The target was a putative addiction module antidote protein from unclassified Nitrospinota.

Target sequence: MGRLIPQEESLARLLTGKKRIEAYLNAALEEDDPRAFLAAVRNVIKVKGGFTEISKAAKLNREHLYKSFSAKGNPRFDSLTATLNAIGYKIWIKPDPKTKGRFKPKKVKREKMSA

Starting binder sequence: MMTYEELAEEAYELARRAKEESKVASDEEHRFFFKFLSRELEIALKGLKNSEEYREKLENLMEIAREELKAVQ

This is the structural model for those sequences.
Amino acid sequence: MGRLIPQEESLARLLTGKKRIEAYLNAALEEDDPRAFLAAVRNVIKVKGGFTEISKAAKLNREHLYKSFSAKGNPRFDSLTATLNAIGYKIWIKPDPKTKGRFKPKKVKREKMSA
Amino acid sequence: MMTYEELAEEAYELARRAKEESKVASDEEHRFFFKFLSRELEIALKGLKNSEEYREKLENLMEIAREELKAVQ
């Protein structure tokens, strides 16, 4: 009975320690489908105490937290940041080496950058 | 205690099987679970080639992979 069980025990074994969870969340952000990240946050919530504990820590209504990170959710930015902070993470912006910025300060003569 | 060569052979096969499972699983959570598991196995195996500090991480991931891949067979 119940062979489609989400492996909560397996998730708990996989998602141990801050570095593993960081890698997991970042890998989900790299997916083409942004819903992968919502699912990843949902799974981290499950292993870090569940929606009741995380919603209290994030100061969010539990049902709203659940809906925000559901398969069709679209959390507000403040809900997202509060949730990430509650599970121990902070959003940080880094340049994407694959994308050139539009801003060009002064003209730069160099053709190649040193490695 | 397994040698690097014994670990590498099994870890590579587990990573390959996890990657294949990530392509056939019907739901998003299982697809990503196995994709991430495969990715982490590969990273840990590459790390072990260069540093023994990755052995425990690799062995832990292999144990998870053995169990999860058996459960879906």

Nothing here was measured: all structures and effects on binding were computed predictions.

## Step 1: K35F

K35F, in binder helix 2, was predicted to be harmless. The lysine had packed against target E31 and formed a salt bridge with it, whereas phenylalanine only grazed it. That bridge therefore seemed dispensable, but with nothing gained, the starting design remained the parent sequence.

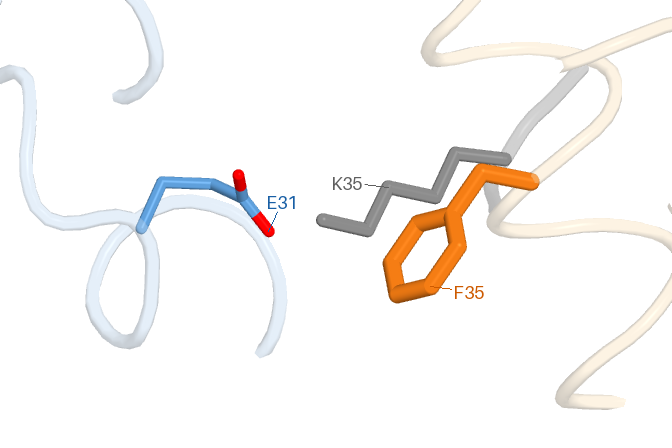
K35F beside target E31, with the old side chain in gray, the new one in orange and target residues in blue. Throughout, dashed lines are the polar contacts of just the one model drawn; the description keeps to bonds found in a majority of the models.

## Step 2: I64M

I64M, in helix 3, gave a large predicted loss. Isoleucine had rested on target R13 and L14; methionine kept L14 but traded R13 for S10. Binder N60 also lost its hydrogen bond to target R20, while binder E40 gained a salt bridge there. A compact, branched side chain probably fitted better than a long, flexible one.

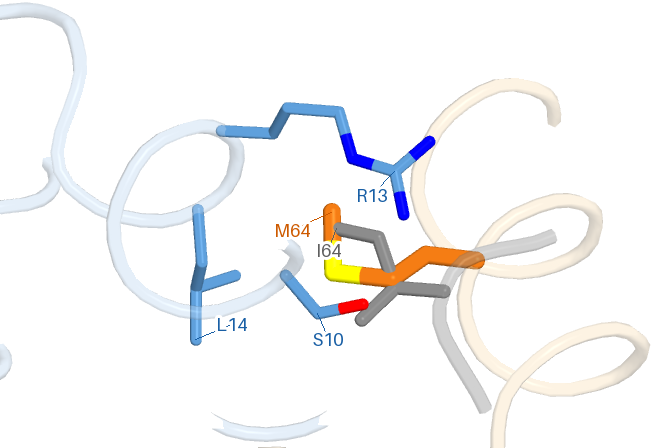
I64M with target S10, R13 and L14.

## Step 3: F32Y

The calculation strongly disfavored F32Y. This helix 2 phenylalanine had lain against target Y24, A27, A28 and E31, and with tyrosine the complex could not be modelled reliably. The added hydroxyl may have lacked room, though there were no trustworthy contacts to confirm this.

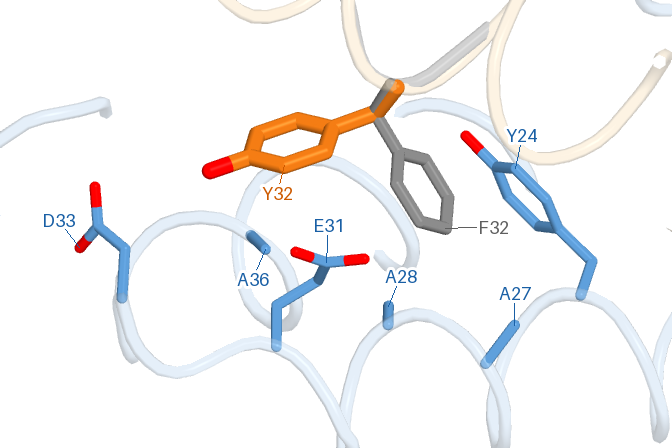
F32Y with target Y24, A27, A28 and E31.

## Step 4: F33M

F33M was predicted to be very harmful. From helix 2, the ring had covered target S10, L11 and L14, but methionine reached only L11. The slimmer side chain presumably left much of this leucine patch uncovered.

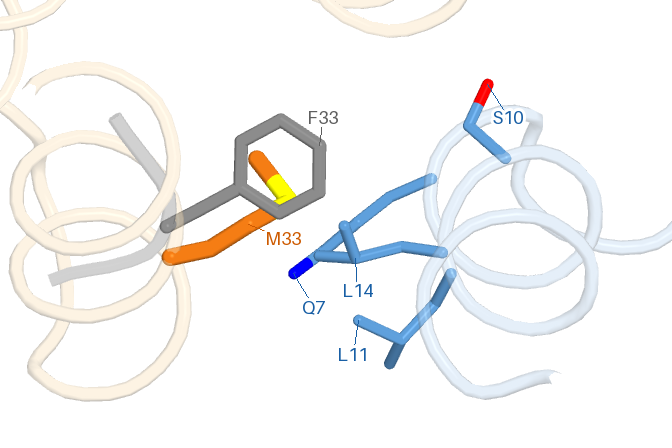
F33M with target S10, L11 and L14.

## Step 5: L61F

With L61F, in helix 3, the predicted loss was large. Leucine had packed against target R20, whose long side chain offers some nonpolar surface. The mutant had no dependable binding arrangement, so crowding by the rigid ring was only a possible explanation.

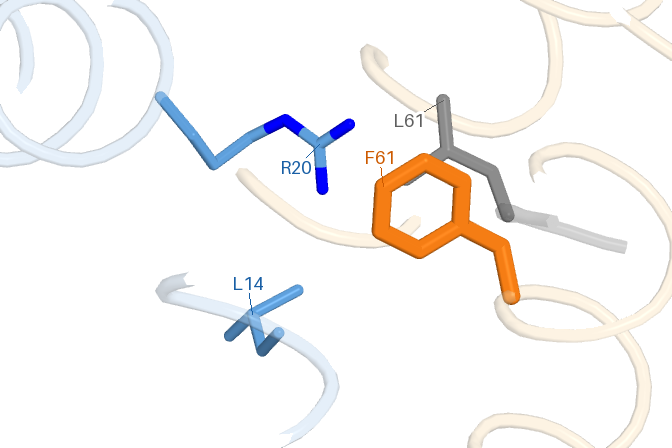
L61F near target L14 and R20.

## Step 6: F36L

F36L was disfavored by the calculation. This helix 2 phenylalanine had touched target L14, R20, A23, Y24 and A27. Leucine let go of R20 and A27, and neighboring binder residues F32 and K35 lost contacts with target E31. Leucine was hydrophobic, but apparently too small to span the site.

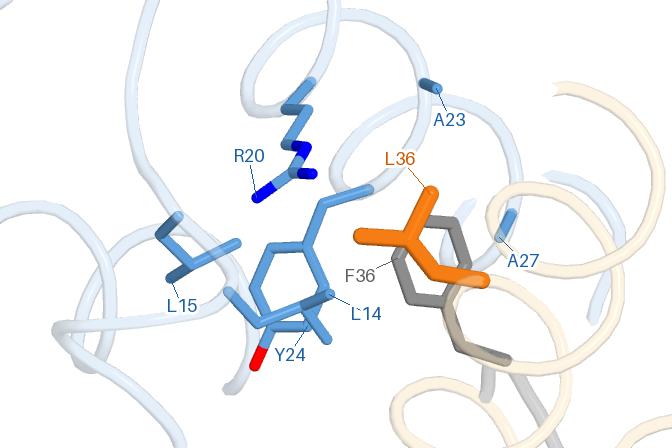
F36L among target L14, R20, A23, Y24 and A27.

## Step 7: E29L

E29L, also in helix 2, was predicted to do substantial harm. Glutamate had formed a salt bridge with target R42, while leucine leaned on target Q7 instead, and binder F36 slipped off target R20. The charge pair likely helped hold this end of the helix in place.

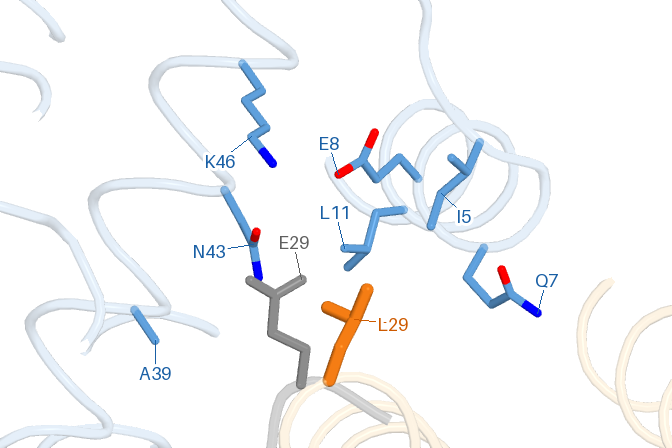
E29L with target Q7 and nearby I5, L11, A39 and N43.

## Step 8: E68L

E68L brought a predicted loss. This helix 3 glutamate had both packed against target S10 and hydrogen-bonded to it. Leucine kept only the packing, and binder F33 lost touch with S10 as well. The serine hydroxyl seemed to need a well-placed polar partner.

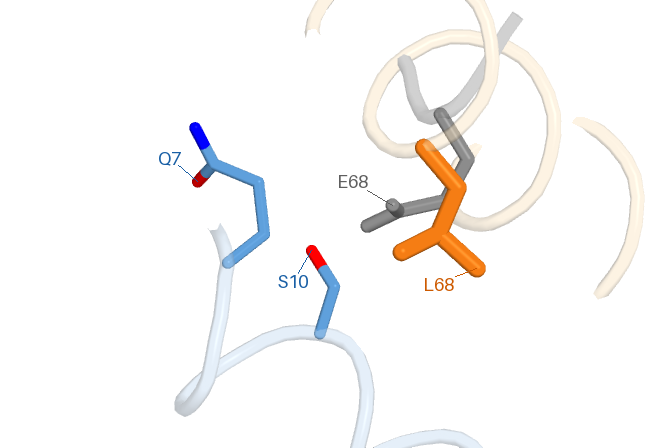
E68L beside target Q7 and S10.

## Step 9: E68Y

E68Y, at the same position, was heavily disfavored. Tyrosine packed against target P6 and S10 but did not reproduce the glutamate's hydrogen bond, although binder E67 picked one up with S10. Both replacements suggested that nonpolar contact could not substitute for the carboxylate at 68.

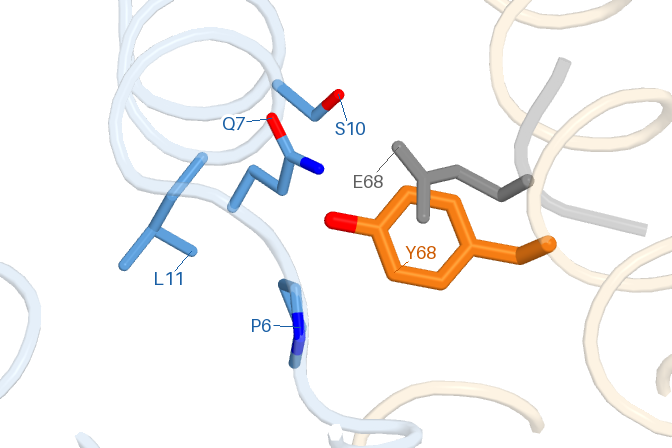
E68Y with target P6, Q7, S10 and L11.

## Step 10: K57R

The calculation was indifferent to K57R, in helix 3. Lysine had made no lasting contact with the target, and arginine brought its positive charge near target R20. A new salt bridge from binder E40 to R20 may have offset the repulsion. The parent sequence was still the starting design.

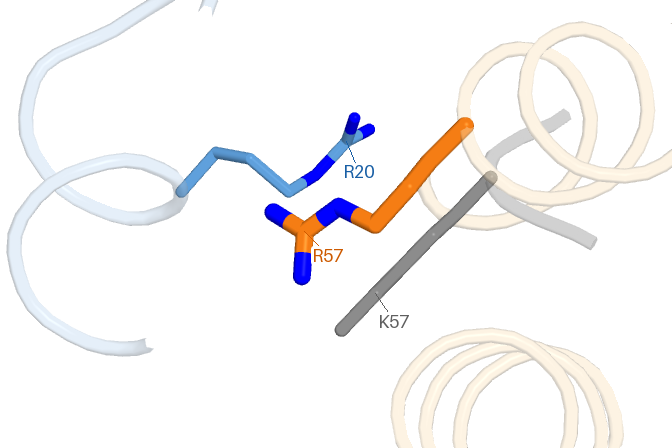
K57R near target R20.

## Step 11: F36I

F36I produced a large predicted loss. The phenylalanine's broad contact with target L14, R20, A23, Y24 and A27 gave way to a complex that could not be placed with confidence. Like leucine, isoleucine probably lacked the ring's reach, and its branch near the backbone may have fitted worse still.

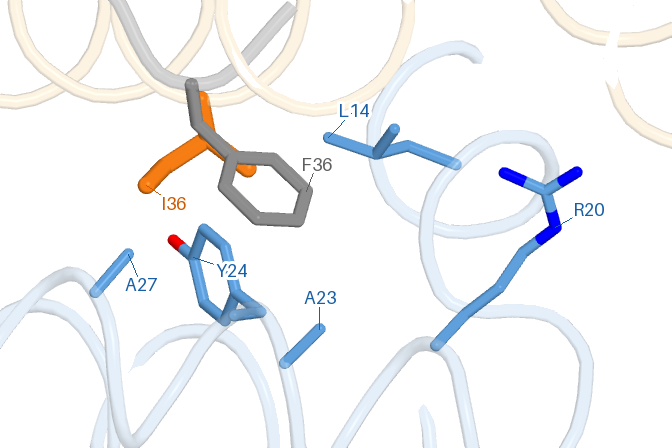
F36I with target L14, R20, A23, Y24 and A27.

## Step 12: F36Y

F36Y was predicted to be severely harmful. The binder docked differently, with tyrosine against target A23, N26, A27 and E30, away from the phenylalanine's partners L14, R20 and Y24. Aromatic character alone was not enough, perhaps because the original, largely nonpolar site could not accommodate a hydroxyl.

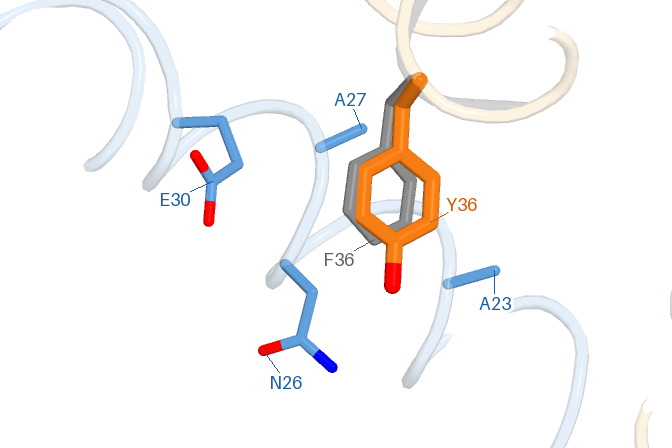
F36Y with target A23, N26, A27 and E30, with the old binder overlaid on the new pose.

## Step 13: E67D

E67D, in helix 3, was predicted to be helpful and entered the parent sequence. Glutamate and aspartate both formed a salt bridge with target R13, so the contacts did not explain the gain. Possibly the shorter side chain gave up less freedom of movement to make the same bridge.

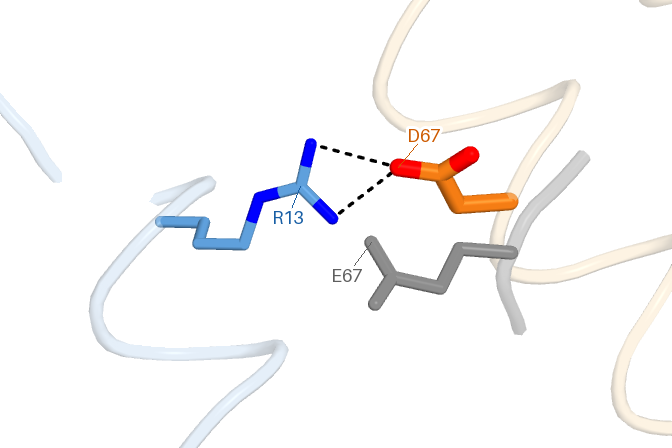
E67D beside target R13.

## Step 14: K57D

The calculation favored K57D, and it joined E67D in the parent sequence. Lysine had only brushed target R20, whereas aspartate formed a salt bridge with it. Binder E40 also paired with R20, and binder N60 lost its hydrogen bond there. Since the E40 bridge had also appeared with K57R without a gain, the charge reversal at 57 was the likelier cause.

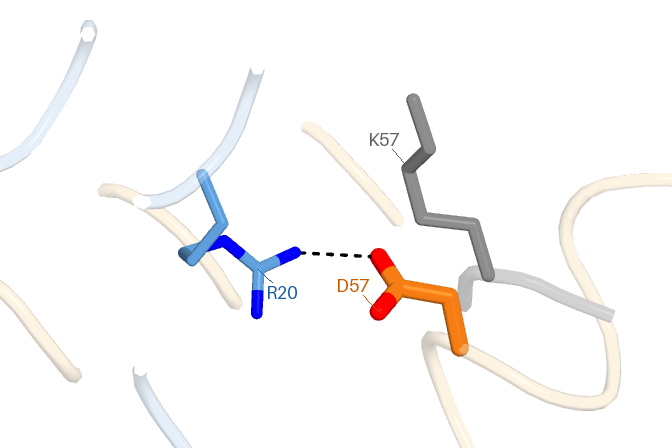
K57D beside target R20.

## Step 15: E28S

E28S, in helix 2, was predicted to be neutral and was not kept. Binder E28 had sat near the similarly charged target D33 in the starting design, but by now neither glutamate nor serine held a consistent target contact. There was probably little repulsion to relieve.

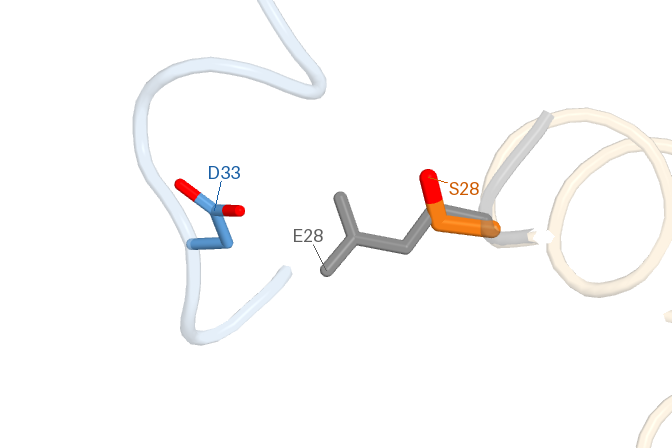
E28S near target D33.

## Step 16: F32A

F32A came out as harmless in the calculation and was not carried forward. Of the ring's partners, target Y24, A27, A28 and E31, alanine kept only A28. Binder R31 gained a salt bridge with target E31 and binder K35 packed on target A27, although contacts elsewhere were lost, including binder D67's bridge to target R13. The neighbors may have compensated for the missing ring.

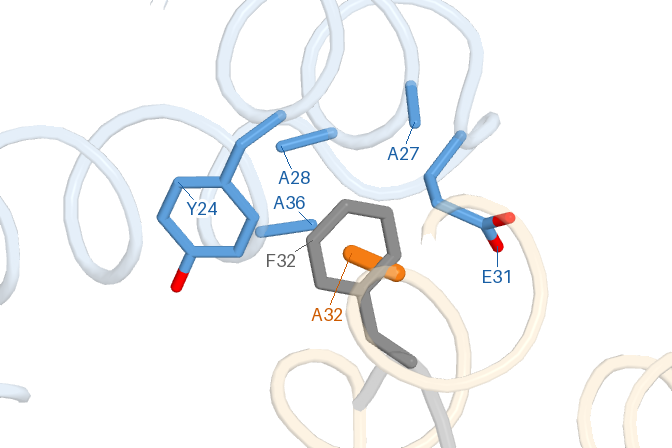
F32A with target Y24, A27, A28 and E31.

## Step 17: F32W

F32W was a predicted loss, leaving the parent sequence unchanged. Tryptophan kept the phenylalanine's contacts, reached target A40 and hydrogen-bonded to the backbone of target Y24. However, binder R39 lost its salt bridge to target E30, and binder L61 came off target R20. Together with the tyrosine and alanine results, this suggested that the position tolerated shrinking better than growing.

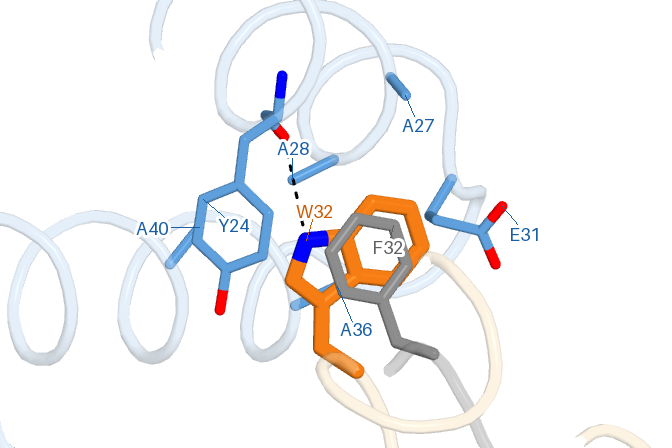
F32W with target Y24, A27, A28, E31 and A40.

## The final design

The best design carried E67D and K57D. It had a confidently modelled interface and represented a large predicted gain over the start.

Final sequence: MMTYEELAEEAYELARRAKEESKVASDEEHRFFFKFLSRELEIALKGLKNSEEYREDLENLMEIARDELKAVQ

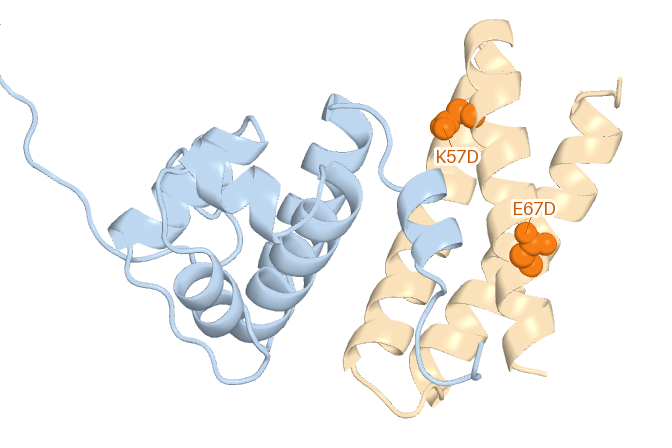
The final complex, with the target in pale blue, the binder in pale orange and the side chains at 57 and 67 as orange spheres.

## What the target wanted

The predictions favored a closely fitted hydrophobic center, with binder F33 on target L11 and L14, F36 across target L14, R20, A23, Y24 and A27, L61 on target R20, and I64 on target R13 and L14. Every replacement tried at these positions was disfavored, even conservative ones.

Around that center, the calculation preferred acidic binder side chains: aspartate at 57 for target R20, aspartate at 67 for target R13, and glutamates at 29 and 68 for target R42 and S10. Binder H30, against target L4, I5 and P6, also belonged to the final interface, as did the salt bridges from binder R39 and E40, but these positions were never mutated.

Binder positions 28 and 35 each tolerated the one change tried, and 32 accepted alanine. The predictions argued against enlarging 32 or 61, trimming the rings at 33 and 36, adding a hydroxyl at 36, putting methionine at 64, or exchanging the glutamates at 29 and 68 for hydrophobic residues.